# Fitting a nanobody to a Novosphingobium protein

A phenylalanine juts from a helix of our target, with greasy side chains on one side and acidic ones on the other. It marks the binding site explored here, on a Novosphingobium protein containing a regulator of ribonuclease activity B domain.

The target sequence: MNFLRRWFGPKQRSVFSDEAVGDEQYDPETQEMILSSFDLLEHMSAKGESFEKERVVSHFFAGEPRNVSRAALMFQDLAFVTDIPDHDRLHVVGRALLSHQWVEQTMPLMCRLAGEFELNYDGWDCGPEIGPDQQLTILN

The starting nanobody: EVQLVESGGGLVQAGESLRLSCAASGSTSGISMMGWYRQPPGKQREGVAAIFSSGSTYYAESVKGRFAISKANAKNTVYLQMNSLRPEDTAVYYCKVSQDVVGYWGQGTQVTVSS

Predicted starting complex, target first:
């Protein structure tokens, strides 16, 4: 890890201004995934969906079958349920309490993991809210 | 709820600058993102720029290097500095705030850039 990069990071803001210009911390593809995921949550909210309980969340990846298989093993080690409905497609299923914060934490992670396994991250979808005792057993 | 007050639109000539402002009021804790979208004549609304609570920013490719988004946190106000304006930047510009899984939109302000 290069400590000089951290030391010489951009510190360009005026000390006396209450106005701040942000910086680009993620590539544009990851930022667009965050914004589209916000749009999905906000659309669900406008339709009256609840955000009080966890939901089943499916994440979708695509790529070369060897890379799909490698990624599936890693996700299984992280206690996700995985499915390979086609040799070049990976579905990763977990549970989450949906929020803007969850999106901001999860979308960069999924995009980074996709890159590490040379896969494309195609986004996510969710099911209905589930109870605290309900297990993820729907994908054998 | 969040209420949004936009200002700063108008008619300018190509190459000139405008600065848009959007002040958020009401229940403003927990805002995740403030940003700007635009709807050009006869086209769908498109994202222009956003600033997240983390300080991270997004810009559409068509505006990079010309537009700058900034935020005054004490005022819950987001700004869009629009430099080197072009006729294709002509649109209704909308402020948007994302909070607690809800999106709030301003009423829009017209920006017209003549050659």
């Amino acid at each position: 890890m290069n400590f000089l990069r951290r030391w010489f990071g951009p510190k360009q803001r005026s000390v006396f201004s209450d106005e701040a210009v942000g910086d680009e911390q993620y590539d544009p593809e990851t930022q667009e995934m965050i914004l589209s995921s916000f749009d999905l949550l906000e659309h669900m909210s406008a339709k009256g969906e609840s955000f009080e309980k966890e939901r089943v969340v499916s994440h979708f990846f695509a790529g070369e079958p060897r890379n799909v298989s490698r990624a599936a093993l890693m996700f299984q080690d992280l206690a996700f349920v995985t499915d390979i409905p086609d040799h070049d497609r990976l579905h990763v299923v977990g549970r989450a309490l949906l929020s803007h914060q969850w999106v901001e934490q999860t979308m960069p992670l999924m995009c980074r993991l996709a890159g590490e396994f040379e896969l494309n991250y195609d986004g996510w979808d969710c099911g209905p809210e589930i109870g605290p005792d309900q297990q993820l057993t729907i994908l054998n | 709820e969040v209420q949004l007050v936009e200002s700063g639109g108008g008619l300018v000539q190509a190459g000139e600058s405008l600065r848009l402002s959007c002040a958020a009021s009401g229940s403003t804790s927990g805002i995740s993102m403030m940003g700007w979208y635009r709807q050009p004549p006869g086209k769908q609304r498109e994202g222009v720029a956003a600033i997240f609570s983390s300080g991270s920013t997004y810009y559409a490719e068509s505006v990079k290097g010309r537009f700058a988004i900034s935020k005054a946190n004490a005022k819950n106000t987001v700004y869009l500095q629009m430099n080197s304006l072009r006729p294709e930047d002509t649109a209704v510009y909308y402020c948007k705030v994302s909070q607690d899984v809800v999106g709030y939109w301003g009423q829009g302000t017209q920006v017209t850039v003549s050659s």

Nothing here is measured in a lab: a model predicts the structures and judges each outcome from the interface. Numbering runs sequentially along each chain, not by an antibody scheme, and residues are the binder's unless labelled as the target's.

At the start, that phenylalanine, target F38, meets all three binding loops: S32 and M33 in CDR1, F52 in CDR2 and S98 in CDR3.

## 1. Positions 54 and 103

The first mutant swaps S to A at position 54 and G to A at position 103. Predicted affinity is higher, and both swaps stay.

In CDR2, position 54 trades a faint contact with target Q25 for one with target E104. In CDR3, the new methyl group rests against target E42, which glycine only grazes. That packing may help, but either swap could be responsible.

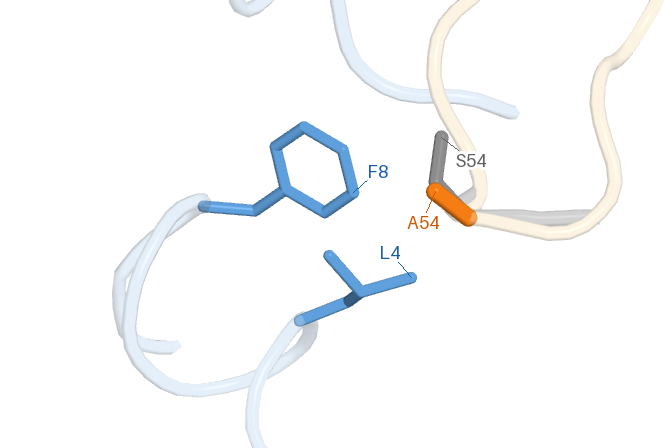
S to A at position 54, with the old side chain gray, the new one orange, and target L4 and F8 blue. Only one of the repeated predictions is pictured each time, with dashes for its possible hydrogen bonds; the text goes by what most predictions agree on, which may be fewer bonds.

## 2. Positions 58 and 96

Swapping Y to H at position 58 and K to D at position 96 gives much lower predicted affinity.

Y58 lies against target Q31, E32 and L35, while K96 in CDR3 forms salt bridges with target D39 and E42. The mutant has no reliable pose. Placing an acid beside those acids is a likely cause, though the histidine may contribute.

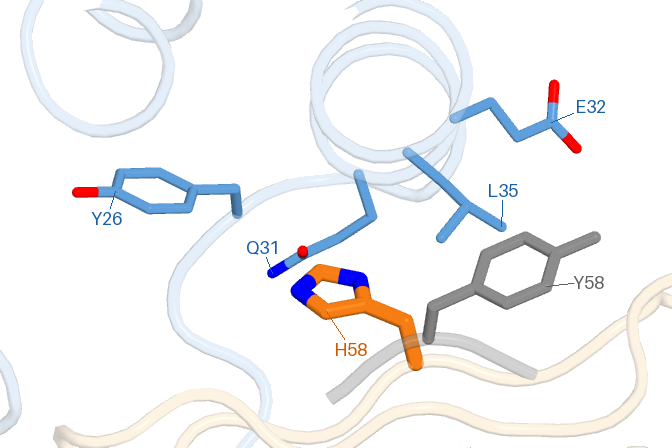
Y to H at position 58, overlaid on the earlier pose with target Y26, Q31, E32 and L35.

## 3. Positions 56 and 102

With S to G at position 56 and V to F at position 102, predicted affinity is lower.

Both positions only skim the target, before and after. Neighbouring V101, however, loses its packing with target L41 and its backbone hydrogen bond to target S45. New bonds to target H100 and E104 apparently do not compensate.

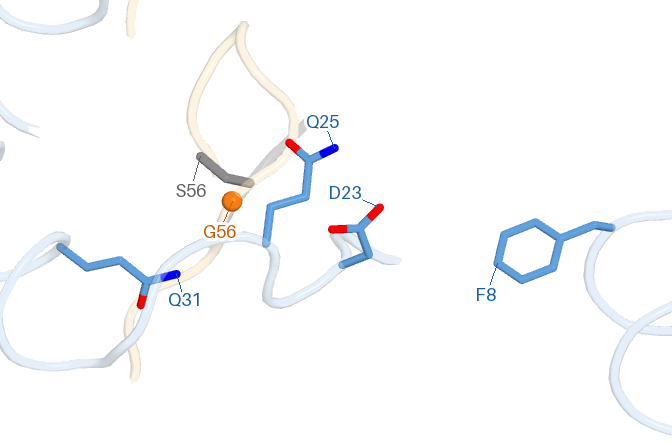
S to G at position 56, with target D23, Q25 and Q31.

## 4. Position 33

Changing M to W at position 33 sends predicted affinity far lower.

The flexible methionine leans on target F38, and the model cannot place the mutant with confidence. Tryptophan's rigid rings are probably too bulky for this space.

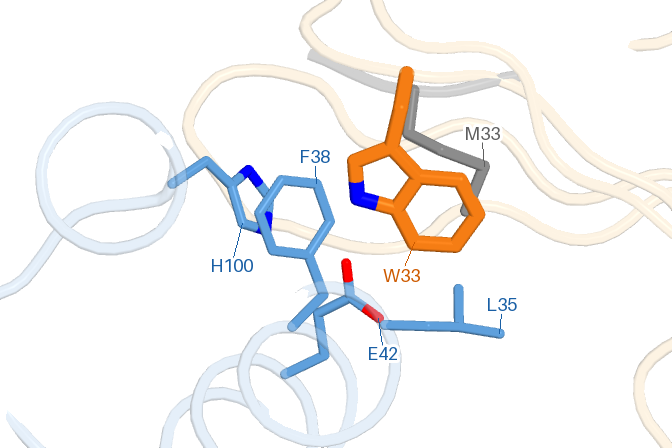
M to W at position 33, overlaid on the earlier pose with target L35 and F38.

## 5. Positions 32 and 103

This mutant pairs S to D at position 32 with A to Y at position 103. Predicted affinity is much lower.

S32 nestles against target F38 and H100, hydrogen bonding to the histidine, and A103 touches target E42. No trustworthy pose emerges afterwards. Extra negative charge near an acidic surface could be responsible, as could the tyrosine's bulk.

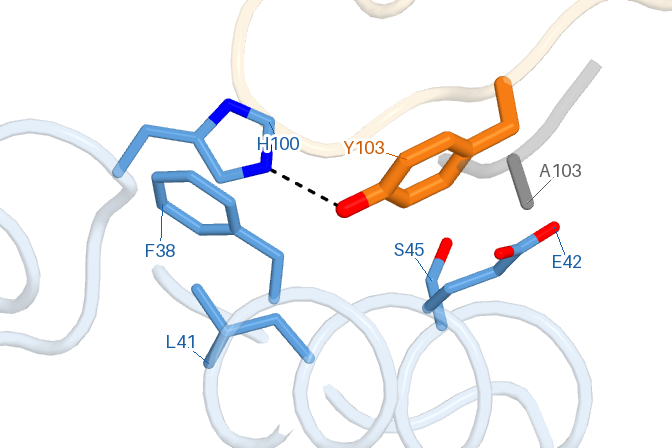
A to Y at position 103, with target F38, E42 and S45.

## 6. Positions 58 and 59

Next come Y to S at position 58 and Y to N at position 59. Predicted affinity is higher, making this the best design so far.

Serine gives up the ring's contacts with target E32 and L35 but hydrogen bonds to target Q31. N59 brushes target E24 and Q31, where Y59 has no steady partner, and S56 settles against target Q25. This mutant alone cannot separate the swaps.

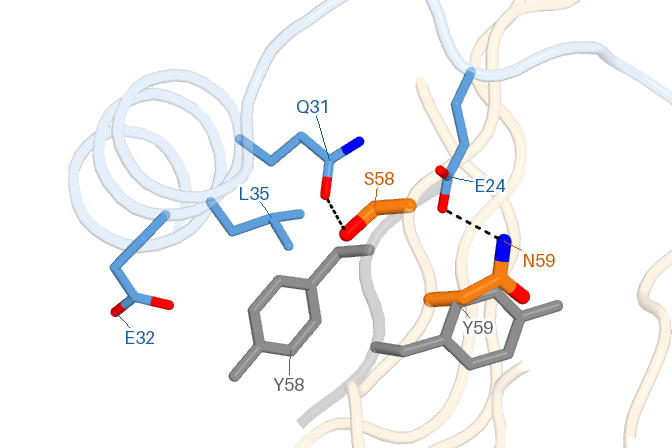
Y to S at position 58 and Y to N at position 59, with target E24, Q31, E32 and L35.

## 7. Position 52

Swapping F to V at position 52 yields higher predicted affinity, and the valine is carried forward.

Phenylalanine covers target I34, L35 and F38, whereas valine meets target Y26 in a shifted pose. A50 now reaches target L35, and S32 and S53 hydrogen bond to target E104. The gain may come from this reseating of the loops.

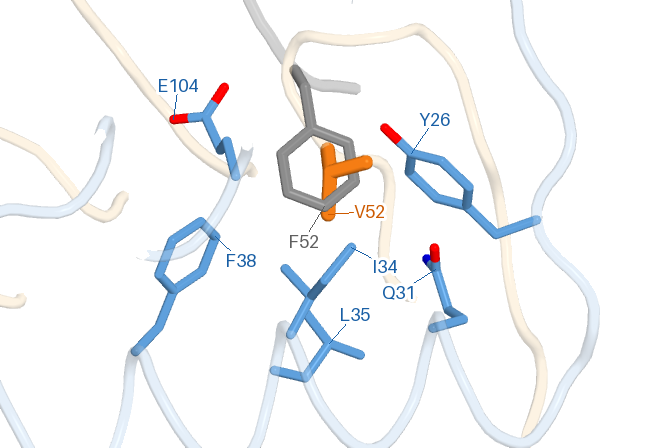
F to V at position 52, with target Y26, I34, L35 and F38.

## 8. Positions 52 and 58

Changing V to F at position 52 and S to Y at position 58 leaves predicted affinity about the same, so V52 and S58 stay.

The pose shifts and the rings recover their old helix contacts, with Y58 also bonding to target E32. Meanwhile, M33 and A50 lose target L35. The two arrangements seem comparable. Since this design differs from mutant 1 only by N59, the asparagine probably contributes to the gains since then.

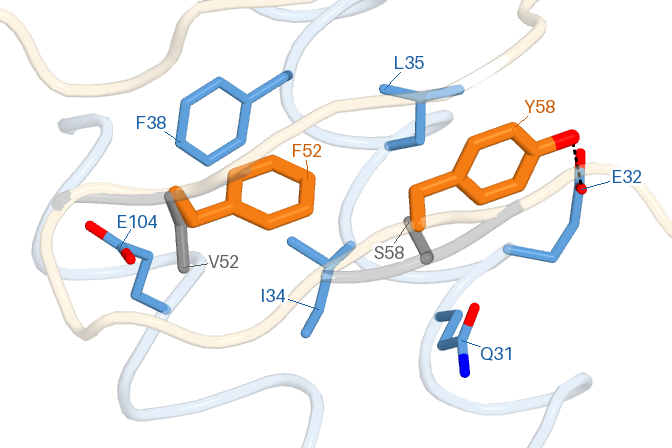
V to F at position 52 and S to Y at position 58, overlaid on the new pose with target E32, L35 and F38.

## 9. Positions 96 and 102

With K to L at position 96 and V to P at position 102, predicted affinity is far lower.

Leucine cannot replace the salt bridges to target D39 and E42, and the pose becomes uncertain. As in mutant 2, losing the positive charge is a plausible cause. V102 hardly touches the target, but proline there could also distort CDR3.

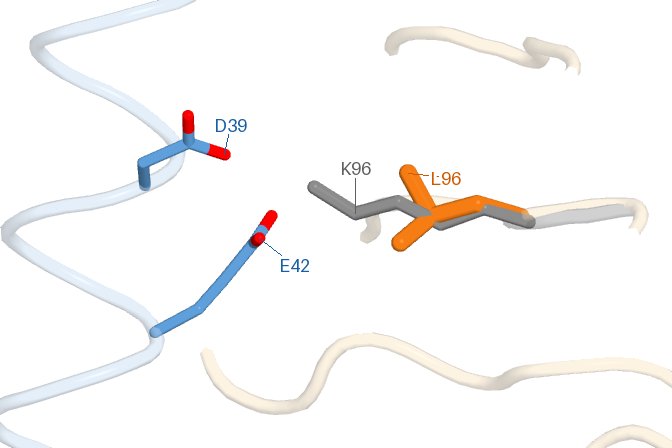
K to L at position 96, overlaid on the earlier pose with target D39 and E42.

## 10. Position 55

A swap of G to Y at position 55 makes predicted affinity much lower.

Glycine lightly touches target G22, E24 and Q25, while tyrosine finds no lasting partner. The pose moves, separating A54 from target Y26 and S56 from target Q25. This turn of CDR2 may need glycine's backbone freedom.

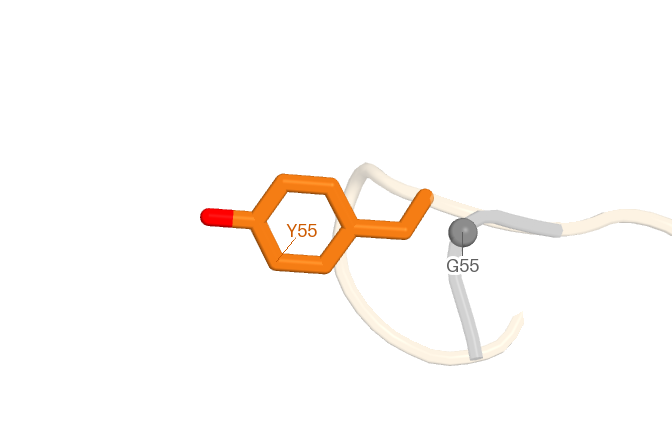
G to Y at position 55, with no target residue close enough to draw.

## 11. Position 56

For S to Y at position 56, predicted affinity comes out lower.

In the best design so far, S56 hydrogen bonds to target Q31 and the backbone of target E24 and Y26. Tyrosine instead lies against target D27, T30, Q31, I34 and P108. Broader packing seems a poor exchange for well-placed hydrogen bonds.

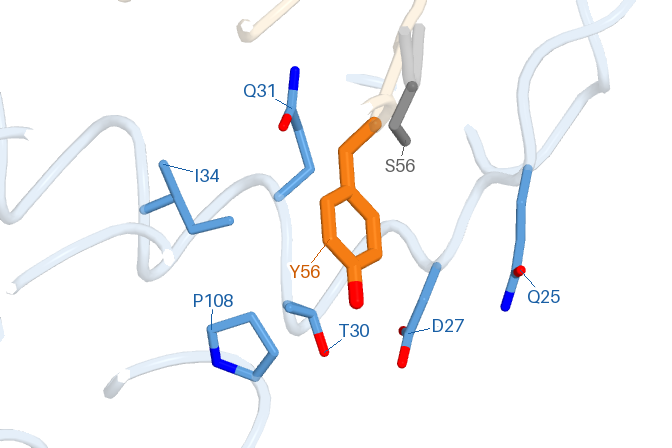
S to Y at position 56, overlaid on the new pose with target D27, T30, Q31, I34 and P108.

## 12. Position 53

Changing S to D at position 53 leaves predicted affinity far lower.

Serine hydrogen bonds to target E104. Aspartate puts a negative charge beside that glutamate, probably turning attraction into repulsion.

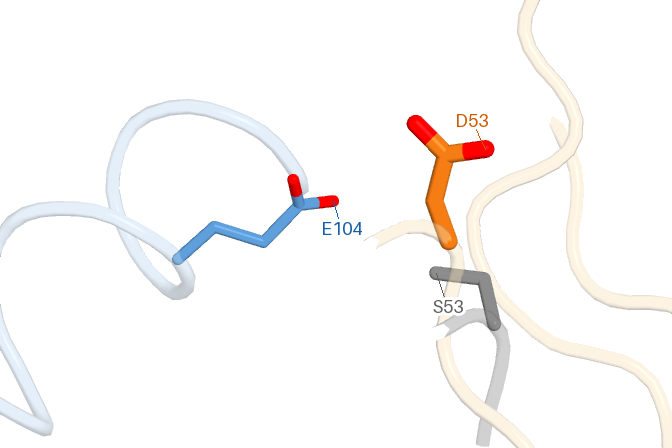
S to D at position 53, with target E104.

## 13. Position 54

After A to Q at position 54, predicted affinity is essentially unchanged, and alanine stays.

Both residues touch target Y26 and bond to the backbone of target E24. Glutamine adds packing against that glutamate, so there appears to be room for a longer side chain but little reward.

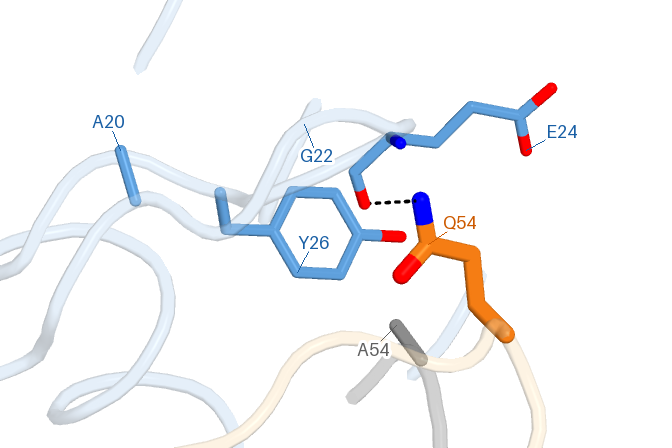
A to Q at position 54, with target E24 and Y26.

## 14. Position 56

Swapping S to R at position 56 gives much lower predicted affinity.

Arginine stays against target Q25 and Y26 and bonds to the former's backbone, but loses serine's hydrogen bonds, including those to target Q31. T57 also loses its bond to target Q25. Despite nearby acids, fit seems to matter more than charge here.

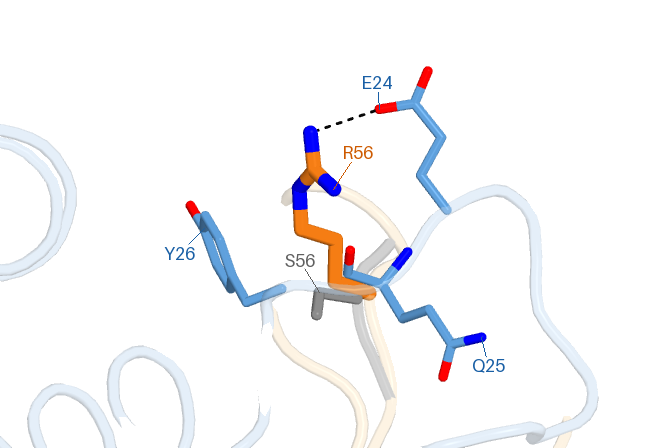
S to R at position 56, overlaid on the new pose with target E24, Q25 and Y26.

## 15. Position 56

With S to I at position 56, predicted affinity is far lower.

The model finds no convincing placement. Isoleucine lacks serine's hydroxyl and adds branched, greasy bulk, which probably suits the polar groups around target Y26 and Q31 poorly.

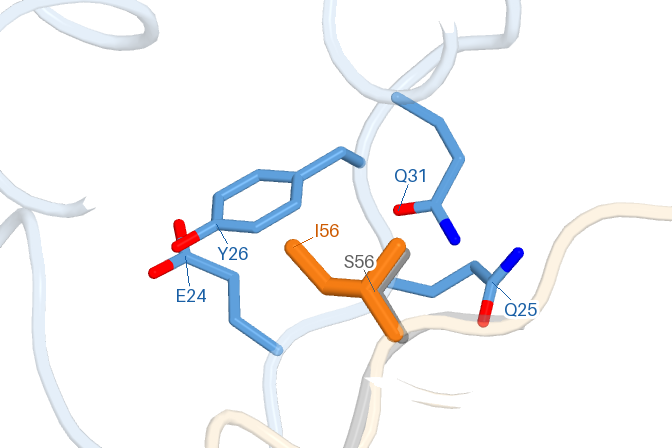
S to I at position 56, overlaid on the earlier pose with target E24, Q25, Y26 and Q31.

## 16. Position 53

This mutant swaps S to R at position 53. Predicted affinity is higher, and it becomes the best design so far.

Where serine offers a hydrogen bond, arginine lies along target E104 and forms a salt bridge. Together with mutant 12, this points to charge complementarity.

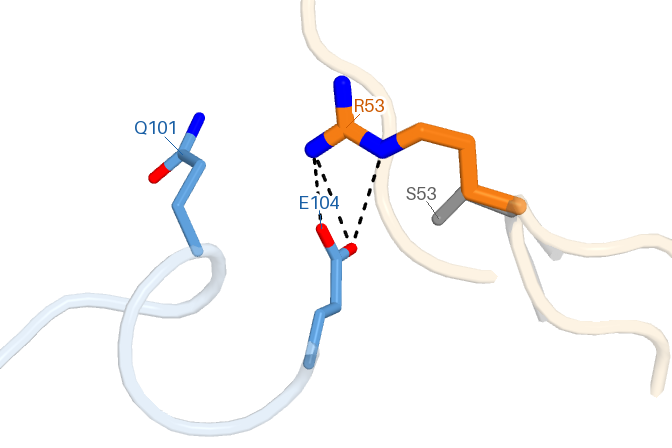
S to R at position 53, overlaid on the new pose with target Q101 and E104.

## 17. Positions 56 and 100

Combining S to T at position 56 with D to E at position 100 gives lower predicted affinity.

Threonine keeps much of serine's network but loses the side-chain bond to target Q31. In CDR3, positions 100 and 101 both lose backbone hydrogen bonds to target H100. Either conservative swap could account for the drop.

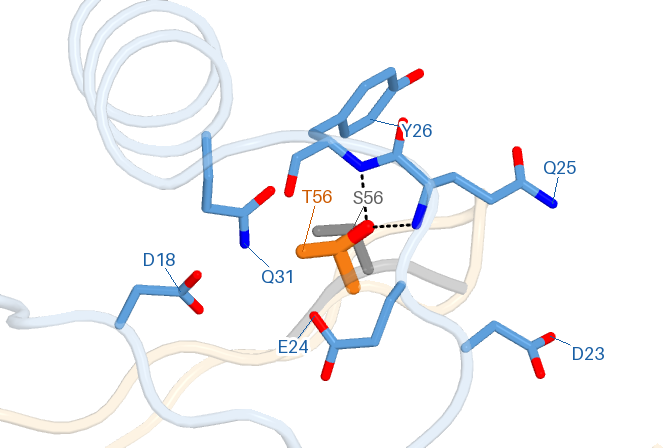
S to T at position 56, with target Q25, Y26 and Q31.

## 18. Positions 58 and 59

Swapping S to E at position 58 and N to A at position 59 makes predicted affinity much lower.

S58's hydrogen bond to target Q31 disappears, as does N59's backbone pairing with target S17. In the shifted pose, E58 sits against target F8, Q31 and L35, largely greasy company for a charge, and M33 loses target L35. Both swaps may contribute.

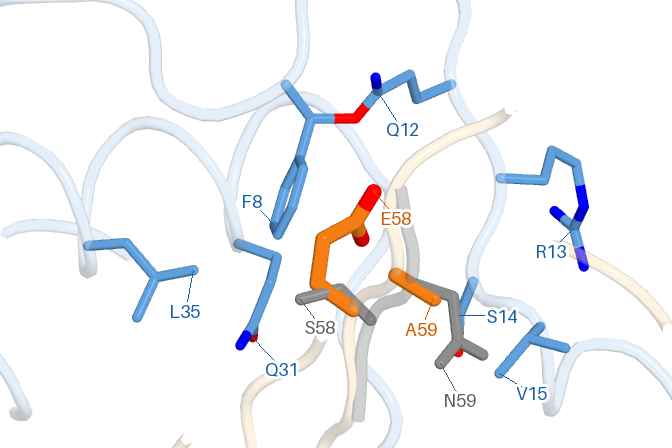
S to E at position 58 and N to A at position 59, overlaid on the new pose with target F8, Q12, Q31 and L35.

## What this target wants

Mutant 16 is the best overall, with far higher predicted affinity than the start. It carries V52, R53, A54, S58, N59 and A103, and its modelled interface is confident.

The final sequence: EVQLVESGGGLVQAGESLRLSCAASGSTSGISMMGWYRQPPGKQREGVAAIVRAGSTSNAESVKGRFAISKANAKNTVYLQMNSLRPEDTAVYYCKVSQDVVAYWGQGTQVTVSS

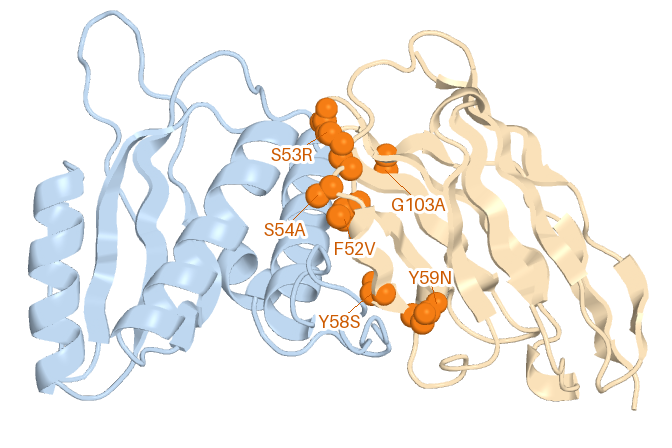
The final complex, with the target pale blue, the binder pale orange and the changed side chains as orange spheres.

The predictions favor positive charges facing the target's helical acids: R53 at target E104, and K96 at target D39 and E42, although K96 is never swapped alone. For packing, they favor modest hydrophobic side chains, with M33 on target L35 and F38, V52 on target Y26, and the untested V101 on target L41 and F51.

Along the target's loop and Q31, they favor small or polar residues: glycine at 55, asparagine at 59 and especially serine at 56, where every mutant tried fares worse. There is more latitude at 54, and at 52 and 58, where the original rings together do about as well.

By these predictions, the things to avoid are acids facing the target's acids, extra bulk at 33, 55 or 56, and swaps that disturb CDR3's backbone hydrogen bonds to target S45 and H100.